Tuning an antibody Fv against an archaeal YhbY family RNA-binding protein

The target, a YhbY family RNA-binding protein from Archaea, has this sequence: MENLRKRLNTSKPSVRIGKAGTDNIIEEIKRQLEDNGLIKIRVLKAARSERSTGEIAKEVADATNSEIIQIVGNSFGLLRRRRSLHTR

The starting antibody Fv has these chains: VH: EVQLVESGGGLVKPGGSLKLSCAASGFTFSKYAMSWVRQTPEKRLEWVAMILARSGTTYYPDSVKGRFTISRDNAKNTLYLQMSSLRSEDTAMYYCARIYQGMILDYWGQGTLVTVSA VL: DIQMTQSPASQSASLGESVTITCLASQTIDEELAWYQQKPGKSPQLLIYAADNLQDGVPSRFSGSGSGTKFSFKISSLQAEDFVSYYCQQAEDDPLTFGGGTKLEIK

Predicted structure:
């Protein structure tokens, strides 16, 4: 867990959420999670006028079935859930 | 290939109205927020309207609020800009643009010219 | 509103040279800056997003850098087709705002 947070702290965001919302990027987020397991998302100021970064992070994590592992400033990290690995 | 084709520009007198259209192809139009951006004769770029994909919520800068209405018909893959109470400062090339993540305008149409002159 | 100050307004250069264009934001926009190219009679085309990410299909001679309030756009080894106009745009906050543009002219 601490190694994942360190990686997020030093990485650049790979996805940005602005006022246009998330409608066309949910599938891209799922694809990046499948490929990399871990992604960093930045919430732009225009998106935060009515919702916090934490509220947006929960909405996106729910829509992508992923885990929030960090919320720092205006960014959050998502981790891919691996349900099939727990049954092995 | 993504394509955006504007139409409906022309010459109008101050106080007049005009409706612009933008035909979209090459992508799932209903999933993308869309924008109108204009370029003045002085070559300045100005954002003038945005419409979200799912909710259809619209946003405008103060300069056009109450005079311009952005709308979309997802069944026809078409974006619209209804302009009313036109002023000389509304003279510009009007571009249709697609919004990707954040507020990035990743594809633009070729534009349609609107001239407002007495 | 976030004001974008782009400089220079115009610049002359020769083929094969390098040029740098600057945008200053009136407040921090982190990395949320895009650069567009506009050829005469055409619409703007996205070149760079998030300060330093090249759009697919854009030649590697184009690059961007910066964060916070100061951003640079560089063209290395200028080609004839590069002598056109360039605009920055902040994507951080409402309303979307653009720099005033830079016209690049061949000496």
């Amino acid at each position: 867990m601490e190694n994942l947070r360190k990686r997020l702290n030093t990485s650049k965001p790979s996805v940005r959420i602005g006022k246009a919302g998330t409608d066309n990027i949910i599938e891209e987020i799922k694809r990046q999670l499948e490929d990399n397991g871990l992604i960093k998302i930045r919430v732009l100021k225009a998106a935060r006028s009515e919702r916090s970064t934490g509220e947006i992070a929960k909405e996106v994590a729910d829509a992508t079935n992923s885990e929030i592992i960090q919320i720092v400033g205006n960014s959050f990290g998502l981790l891919r859930r691996r349900r099939s690995l727990h049954t092995r | 290939e993504v394509q955006l084709v504007e139409s409906g520009g022309g010459l109008v007198k101050p106080g007049g109205s005009l409706k612009l259209s933008c035909a979209a192809s090459g992508f799932t139009f209903s999933k993308y927020a869309m924008s109108w951006v204009r370029q003045t004769p002085e070559k300045r770029l100005e954002w003038v309207a945005m419409i979200l994909a799912r909710s259809g919520t619209t946003y405008y800068p103060d300069s056009v609020k109450g005079r311009f209405t952005i709308s979309r018909d997802n069944a026809k893959n078409t974006l619209y800009l209804q302009m009313s109470s036109l002023r000389s400062e509304d003279t510009a090339m009007y571009y249709c643009a697609r919004i990707y993540q954040g507020m990035i305008l990743d594809y633009w149409g070729q534009g349609t010219l609107v001239t407002v002159s007495a | 509103d976030i004001q974008m100050t782009q400089s220079p307004a115009s610049q002359s250069a020769s083929l094969g040279e390098s040029v740098t264009i600057t945008c200053l934001a009136s407040q921090t926009i982190d990395e949320e800056l895009a650069w567009y190219q506009q050829k005469p009679g055409k619409s703007p085309q996205l070149l760079i997003y998030a300060a330093d990410n090249l759009q697919d299909g854009v030649p590697s001679r184009f690059s961007g850098s910066g964060s916070g309030t100061k951003f640079s756009f560089k063209i290395s080894s200028l080609q004839a087709e590069d002598f056109v106009s360039y605009y920055c745009q902040q994507a951080e906050d409402d309303p979307l705002t653009f720099g005033g543009g830079t016209k690049l002219e061949i000496k």

The site runs from Lys12 through strand residues Val15 and Arg16, along the loop carrying Gly18, Lys19, Ala20, Asp23 and Asn24, and across to Arg42, Leu44, Lys45 and Ala46. Binder residues carry the prefix H: (heavy chain) or L: (light chain), target residues carry none, and numbering is sequential along each chain.

All structures and binding effects here are computed, and only experiments could confirm them. Each variant is compared with the reference, the best design up to that point.

1. Problem: Is binding predicted to be tighter or looser after mutating H:tyrosine 32 to phenylalanine? Solution: Neither, really. This CDR-H1 ring rests against Asn24 with or without its hydroxyl, which therefore seems dispensable. The starting design remains the reference.

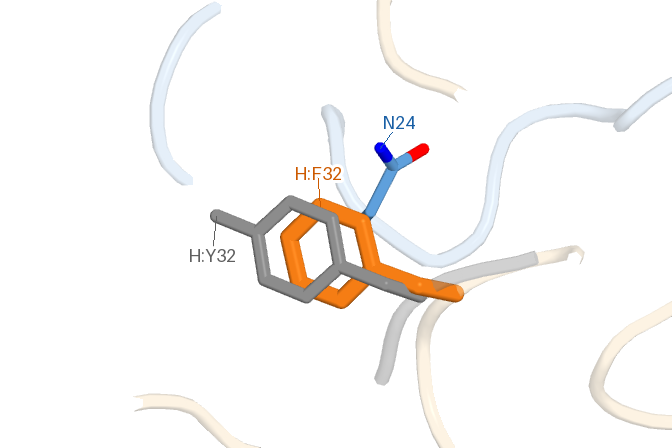
H:Tyr32 to Phe beside Asn24, with the old side chain gray, the new one orange and target residues blue. Dashes in these pictures mark polar contacts in a single prediction; a bond that most other predictions lack is treated as absent in the text.

2. Problem: Would the H:arginine 54 to lysine variant be expected to bind better or worse than the reference? Solution: About the same. In CDR-H2, lysine keeps the backbone hydrogen bond to Asp23 but replaces the salt bridge with simple packing. That ion pair appears to matter little, and arginine stays.

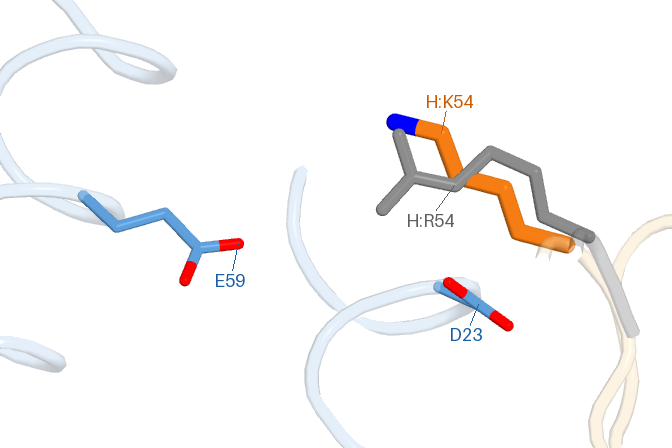
H:Arg54 to Lys, with Asp23 and Glu59.

3. Problem: Indicate whether H:alanine 53 to glycine raises, lowers or preserves predicted binding. Solution: It raises it, and this variant becomes the reference. Alanine only grazes Asp23 and glycine makes no lasting contact, so the contacts do not explain the gain. Glycine may let CDR-H2 adopt a more comfortable backbone shape.

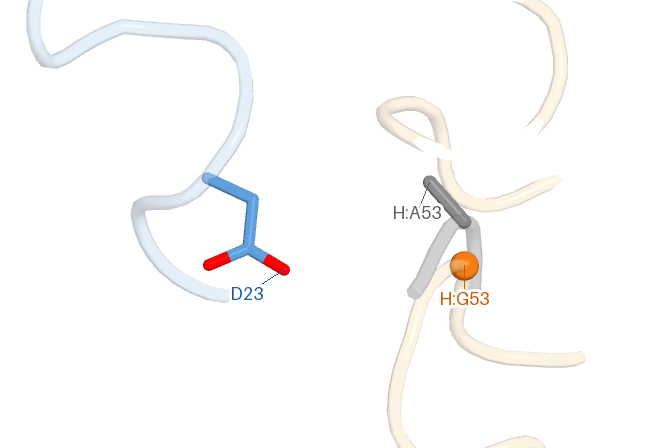
H:Ala53 to Gly, with Asp23.

4. Problem: How does H:leucine 52 to isoleucine alter modelled recognition of the target? Solution: Recognition is essentially unchanged. Both isomers cover Ala20 from CDR-H2, suggesting that its small methyl group accepts either branching pattern. Leucine is kept.

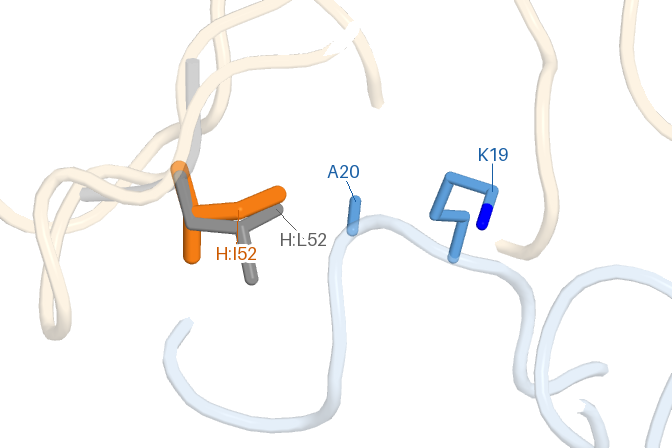
H:Leu52 to Ile, with Lys19 and Ala20.

5. Problem: Does the prediction show tighter or looser binding after L:glutamate 32 to proline? Solution: Looser. This CDR-L1 glutamate forms salt bridges with both Arg16 and Arg42 and lies against Arg16 and Leu44. Proline keeps only the Leu44 contact. H:Lys31 gains a backbone hydrogen bond with Asn24 and H:Met103 settles against Gly18, but these apparently cannot replace an acid serving two arginines. Glutamate stays.

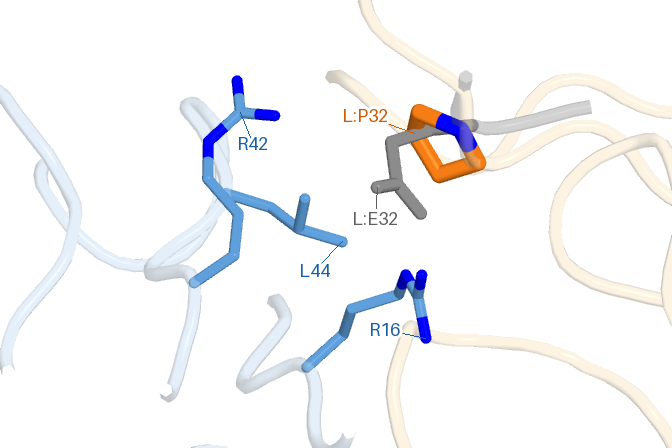
L:Glu32 to Pro, with Arg16, Arg42 and Leu44.

6. Problem: Should the L:aspartate 30 to glutamate variant bind better or worse in the model? Solution: Better, so it becomes the reference. Both CDR-L1 acids touch Arg42 and pair with its charge, so no new contact accounts for the gain. The extra methylene may allow a more relaxed approach.

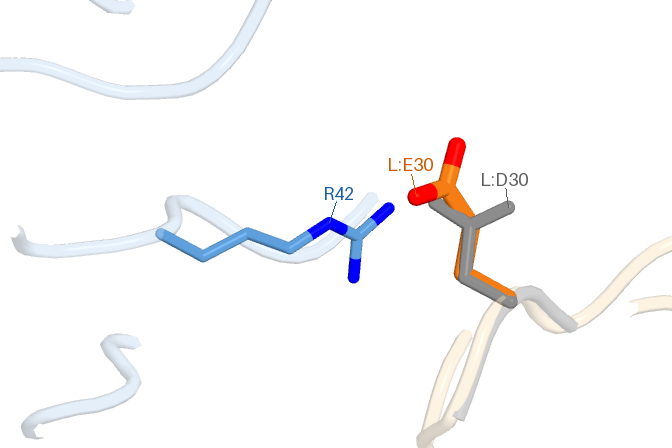
L:Asp30 to Glu, with Arg42.

7. Problem: Do H:arginine 54 to glutamine and L:aspartate 94 to serine together raise, lower or preserve predicted binding? Solution: They lower it and are not kept. Glutamine still touches Asp23 but cannot form the salt bridge. In CDR-L3, serine gives up the salt bridge to Lys19 and only brushes Lys19 and Ala46. H:Ile99 also loses contact with Ala20. The cost cannot be assigned to either mutation alone.

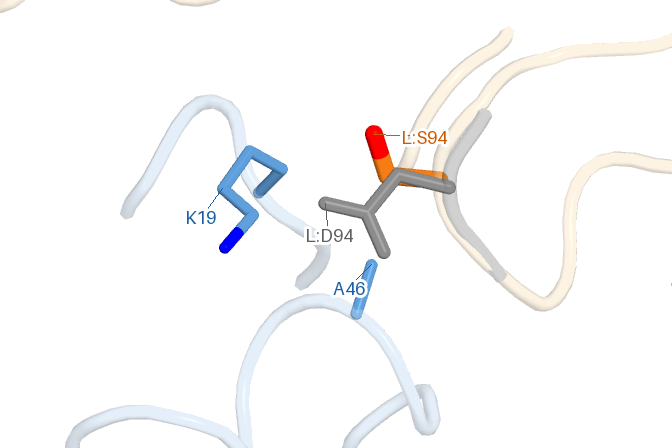
L:Asp94 to Ser, with Lys19 and Ala46.

8. Problem: What happens to computed recognition with H:tyrosine 59 to asparagine plus L:alanine 50 to phenylalanine? Solution: It worsens, and the reference stands. Asparagine in CDR-H2 still meets Lys19 and phenylalanine in CDR-L2 still meets Arg16, while L:Asp94 no longer packs against Lys19. A bulky ring might crowd Arg16, but these contacts leave the cause unclear.

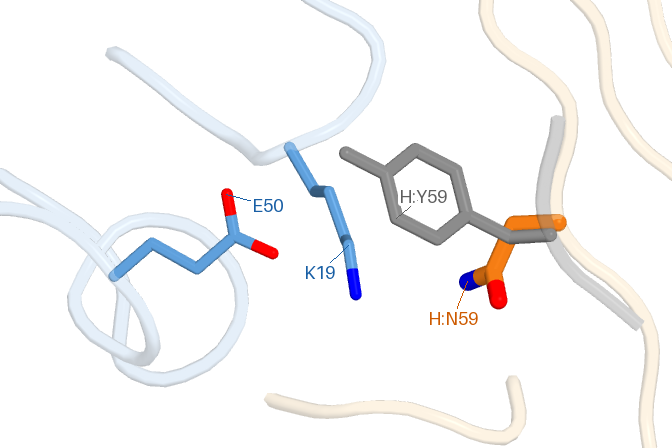
H:Tyr59 to Asn, with Lys19 and Glu50.

9. Problem: Is tighter or looser binding expected after H:arginine 54 to lysine and L:glutamine 27 to glycine? Solution: Neither, and the reference is unchanged. Lysine again touches Asp23 without a salt bridge, while glycine removes a faint CDR-L1 contact with Lys45. Both interactions look peripheral.

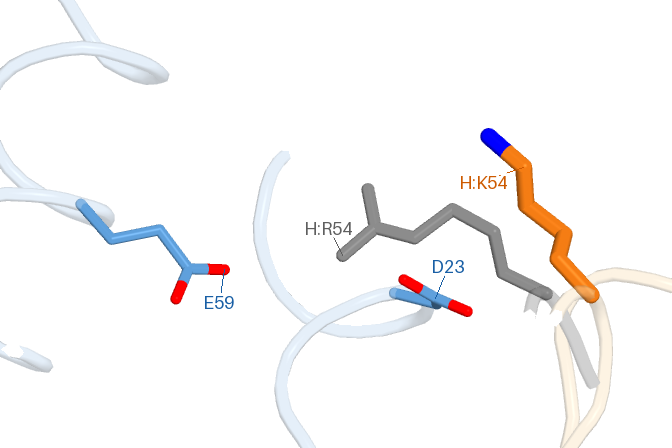
H:Arg54 to Lys, with Asp23 and Glu59.

10. Problem: Is a variant with H:methionine 103 to aspartate and L:aspartate 94 to serine predicted to bind better or worse? Solution: Better, and both mutations enter the reference. The CDR-H3 methionine only skims Gly18, Lys19 and Leu44. Aspartate sits against Gly18 and Lys19 and hydrogen-bonds to the backbone of Lys19 and Ala20, plausibly because a carboxylate suits the loop's exposed amide groups. H:Lys31 also gains a backbone hydrogen bond with Asn24. Meanwhile, serine leaves Lys19, forfeiting that salt bridge and just reaching Ala46, and L:Glu30 loses its salt bridge to Arg42. The new hydrogen bonds are an attractive explanation, though neither mutation is tested alone.

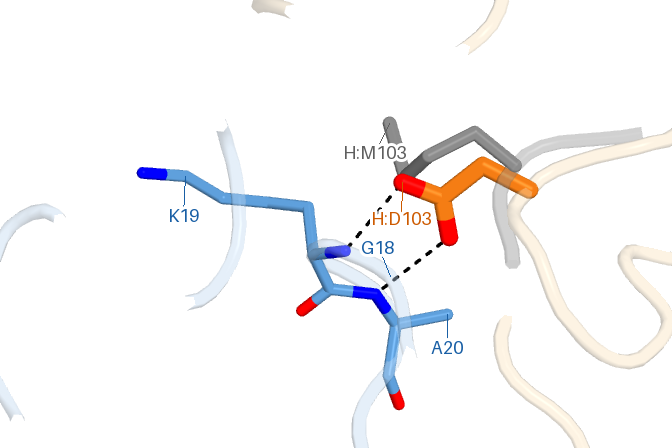
H:Met103 to Asp, with Gly18, Lys19 and Ala20.

11. Problem: Indicate whether H:arginine 54 to proline raises, lowers or preserves modelled binding. Solution: It preserves it. Proline leans on Asp23 with no charge at all, further evidence that this salt bridge is optional. With no gain, arginine remains.

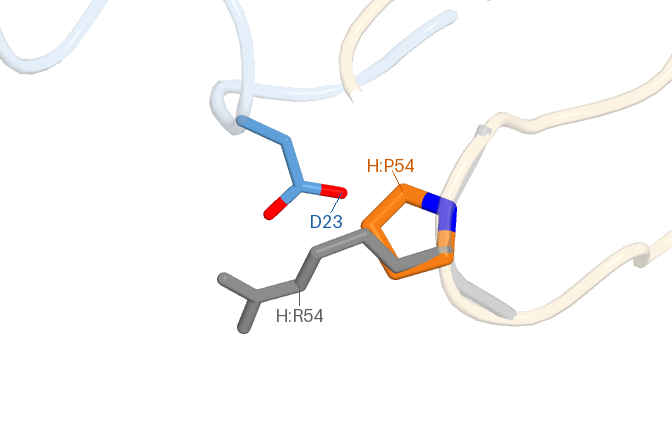
H:Arg54 to Pro, with Asp23.

12. Problem: How do H:tyrosine 100 to phenylalanine and H:aspartate 103 to glutamate alter predicted recognition? Solution: Recognition worsens, so neither is adopted. The CDR-H3 ring loses a marginal contact with Glu28 and still grazes Asn24. Glutamate reproduces aspartate's packing on Gly18 and Lys19 and its hydrogen bonds to the Lys19 and Ala20 backbone. The contacts offer no clear reason for the decline.

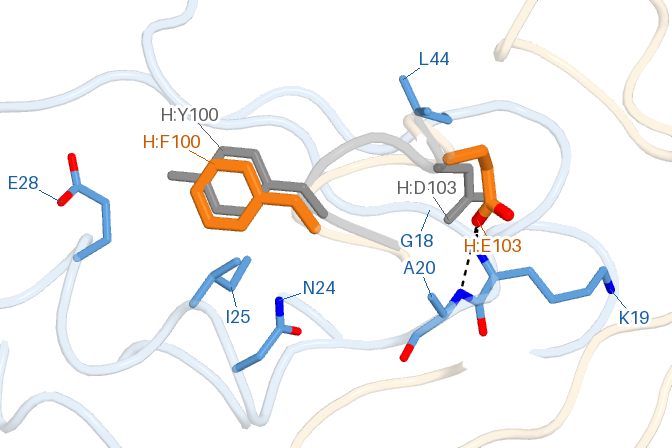
H:Asp103 to Glu and H:Tyr100 to Phe, with Gly18, Lys19, Ala20, Asn24 and Glu28 among the residues shown.

13. Problem: Is computed binding tighter or looser after H:tyrosine 59 to serine? Solution: Neither, really, and tyrosine stays. Even little serine maintains contact with Lys19, so the aromatic ring seems unnecessary. This casts suspicion on L:Phe50 in variant 8, although serine and asparagine need not behave alike.

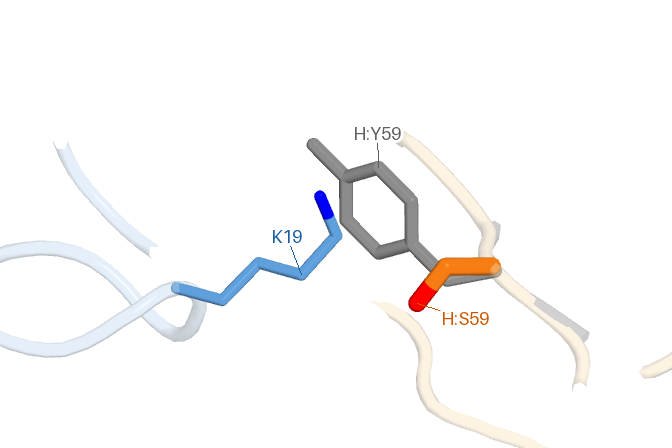
H:Tyr59 to Ser, with Lys19.

14. Problem: Would H:isoleucine 99 to tryptophan with L:alanine 91 to phenylalanine be expected to bind better or worse? Solution: Worse than the reference, which is retained. Tryptophan in CDR-H3 keeps the Ala20 contact and adds a backbone hydrogen bond to Asn24. In CDR-L3, where alanine scarcely reaches Leu44, phenylalanine presses on both Leu44 and Arg16. H:Asp103 now meets Leu44, and L:Tyr49 takes over from L:Ala50 against Arg16. The added contacts do not explain the loss; two large rings may strain the fit.

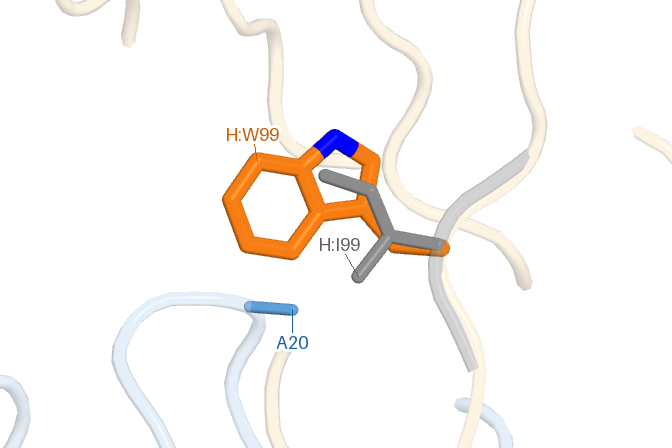
H:Ile99 to Trp, with Ala20.

15. Problem: Does H:tyrosine 100 to phenylalanine alone raise, lower or preserve predicted binding? Solution: It preserves it, leaving the reference in place. The light touch on Asn24 survives, and the one on Glu28 disappears at no evident cost. This points to H:Glu103 as the liability in variant 12, perhaps because the longer acid fits the loop less neatly.

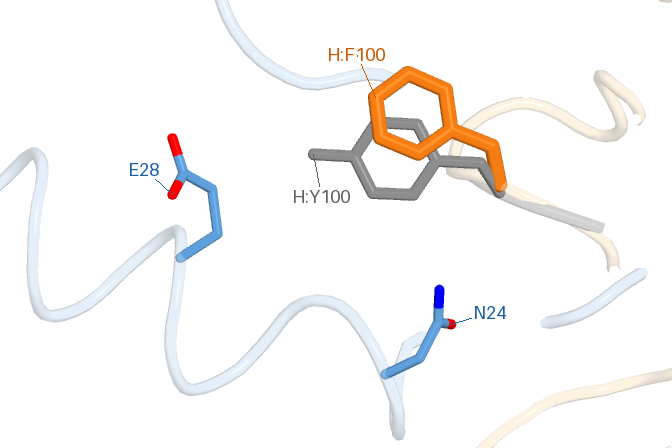
H:Tyr100 to Phe, with Asn24 and Glu28.

16. Problem: How does modelled recognition respond to L:glutamate 92 to tyrosine and L:serine 94 to tyrosine? Solution: It worsens, and both are discarded. L:Tyr92 still lies against Lys45 but loses glutamate's salt bridge to Arg42 and the backbone hydrogen bonds with Lys45 and Ala46. L:Tyr94 gains packing on Lys19 and Ala46. Nearby, L:Glu30 leaves Arg42, and L:Glu32 loses its Arg42 salt bridge and its packing on Arg16. The two CDR-L3 rings seem to disrupt a shared polar network.

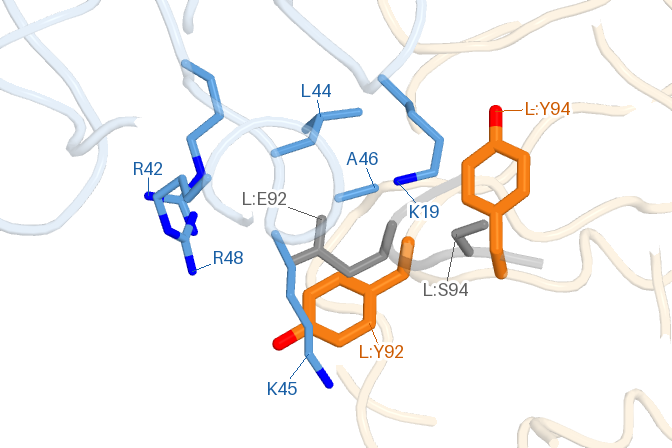
L:Glu92 to Tyr and L:Ser94 to Tyr, with Lys19, Arg42, Leu44, Lys45, Ala46 and Arg48.

17. Problem: Is binding predicted to tighten or loosen after H:glycine 102 to leucine and L:glutamate 32 to aspartate? Solution: It loosens greatly, and the reference stands. Leucine keeps the CDR-H3 backbone hydrogen bond with Arg16 and adds bulk against Arg16 and Leu44. The shorter aspartate retains its Arg42 salt bridge and Leu44 contact but lets go of Arg16. New salt bridges from L:Glu30 to Arg42 and L:Glu31 to Arg16 do not rescue the variant. Crowding, lost reach or both could be responsible.

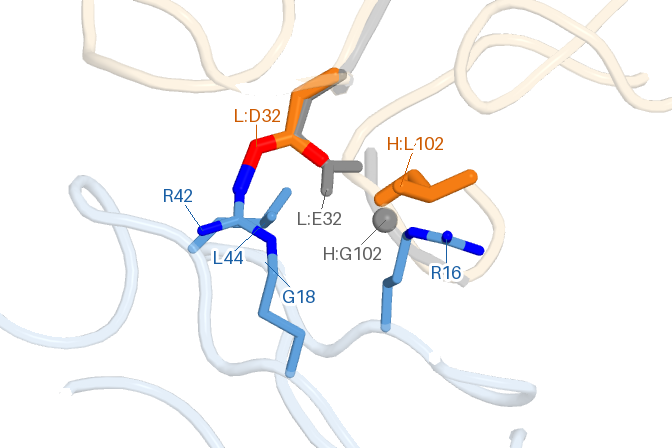
L:Glu32 to Asp and H:Gly102 to Leu, with Arg16, Gly18, Arg42 and Leu44.

The best design overall is variant 10, carrying H:Gly53, H:Asp103, L:Glu30 and L:Ser94. It is predicted to bind far better than the starting design, with a confidently modelled interface.

Its sequences are: VH: EVQLVESGGGLVKPGGSLKLSCAASGFTFSKYAMSWVRQTPEKRLEWVAMILGRSGTTYYPDSVKGRFTISRDNAKNTLYLQMSSLRSEDTAMYYCARIYQGDILDYWGQGTLVTVSA VL: DIQMTQSPASQSASLGESVTITCLASQTIEEELAWYQQKPGKSPQLLIYAADNLQDGVPSRFSGSGSGTKFSFKISSLQAEDFVSYYCQQAEDSPLTFGGGTKLEIK

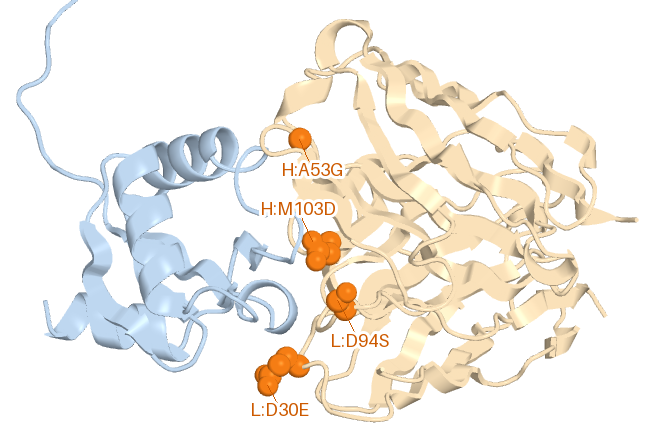
The whole final complex, with the target pale blue, the binder pale orange and side chains that differ from the start as orange spheres.

For this target, the predictions favor acids facing the basic patch: L:Glu32 spanning Arg16 and Arg42, L:Glu92 pairing with Arg42 while its backbone holds Lys45 and Ala46, and glutamate over aspartate at L:30. They also favor a short acid at H:103 against the Lys19 and Ala20 backbone, adopted together with serine at L:94, and glycine at H:53. The best model retains H:Gln101 and H:Gly102 hydrogen-bonded to Arg16, hydrophobic cover on Ala20, and salt bridges from L:Asp52 to Lys12 and L:Asp93 to Lys45, though their individual worth is untested.

Positions H:32, H:52, H:54, H:59 and H:100 each tolerate at least one substitution. The predictions discourage removing the acid at L:32 and, by inference, lengthening the one at H:103. They also warn against added bulk around Arg16, Leu44 and Lys45: every variant with a larger hydrophobic residue at L:50, L:91, L:92 or H:102 fares worse, although each carries a second mutation that may share the blame.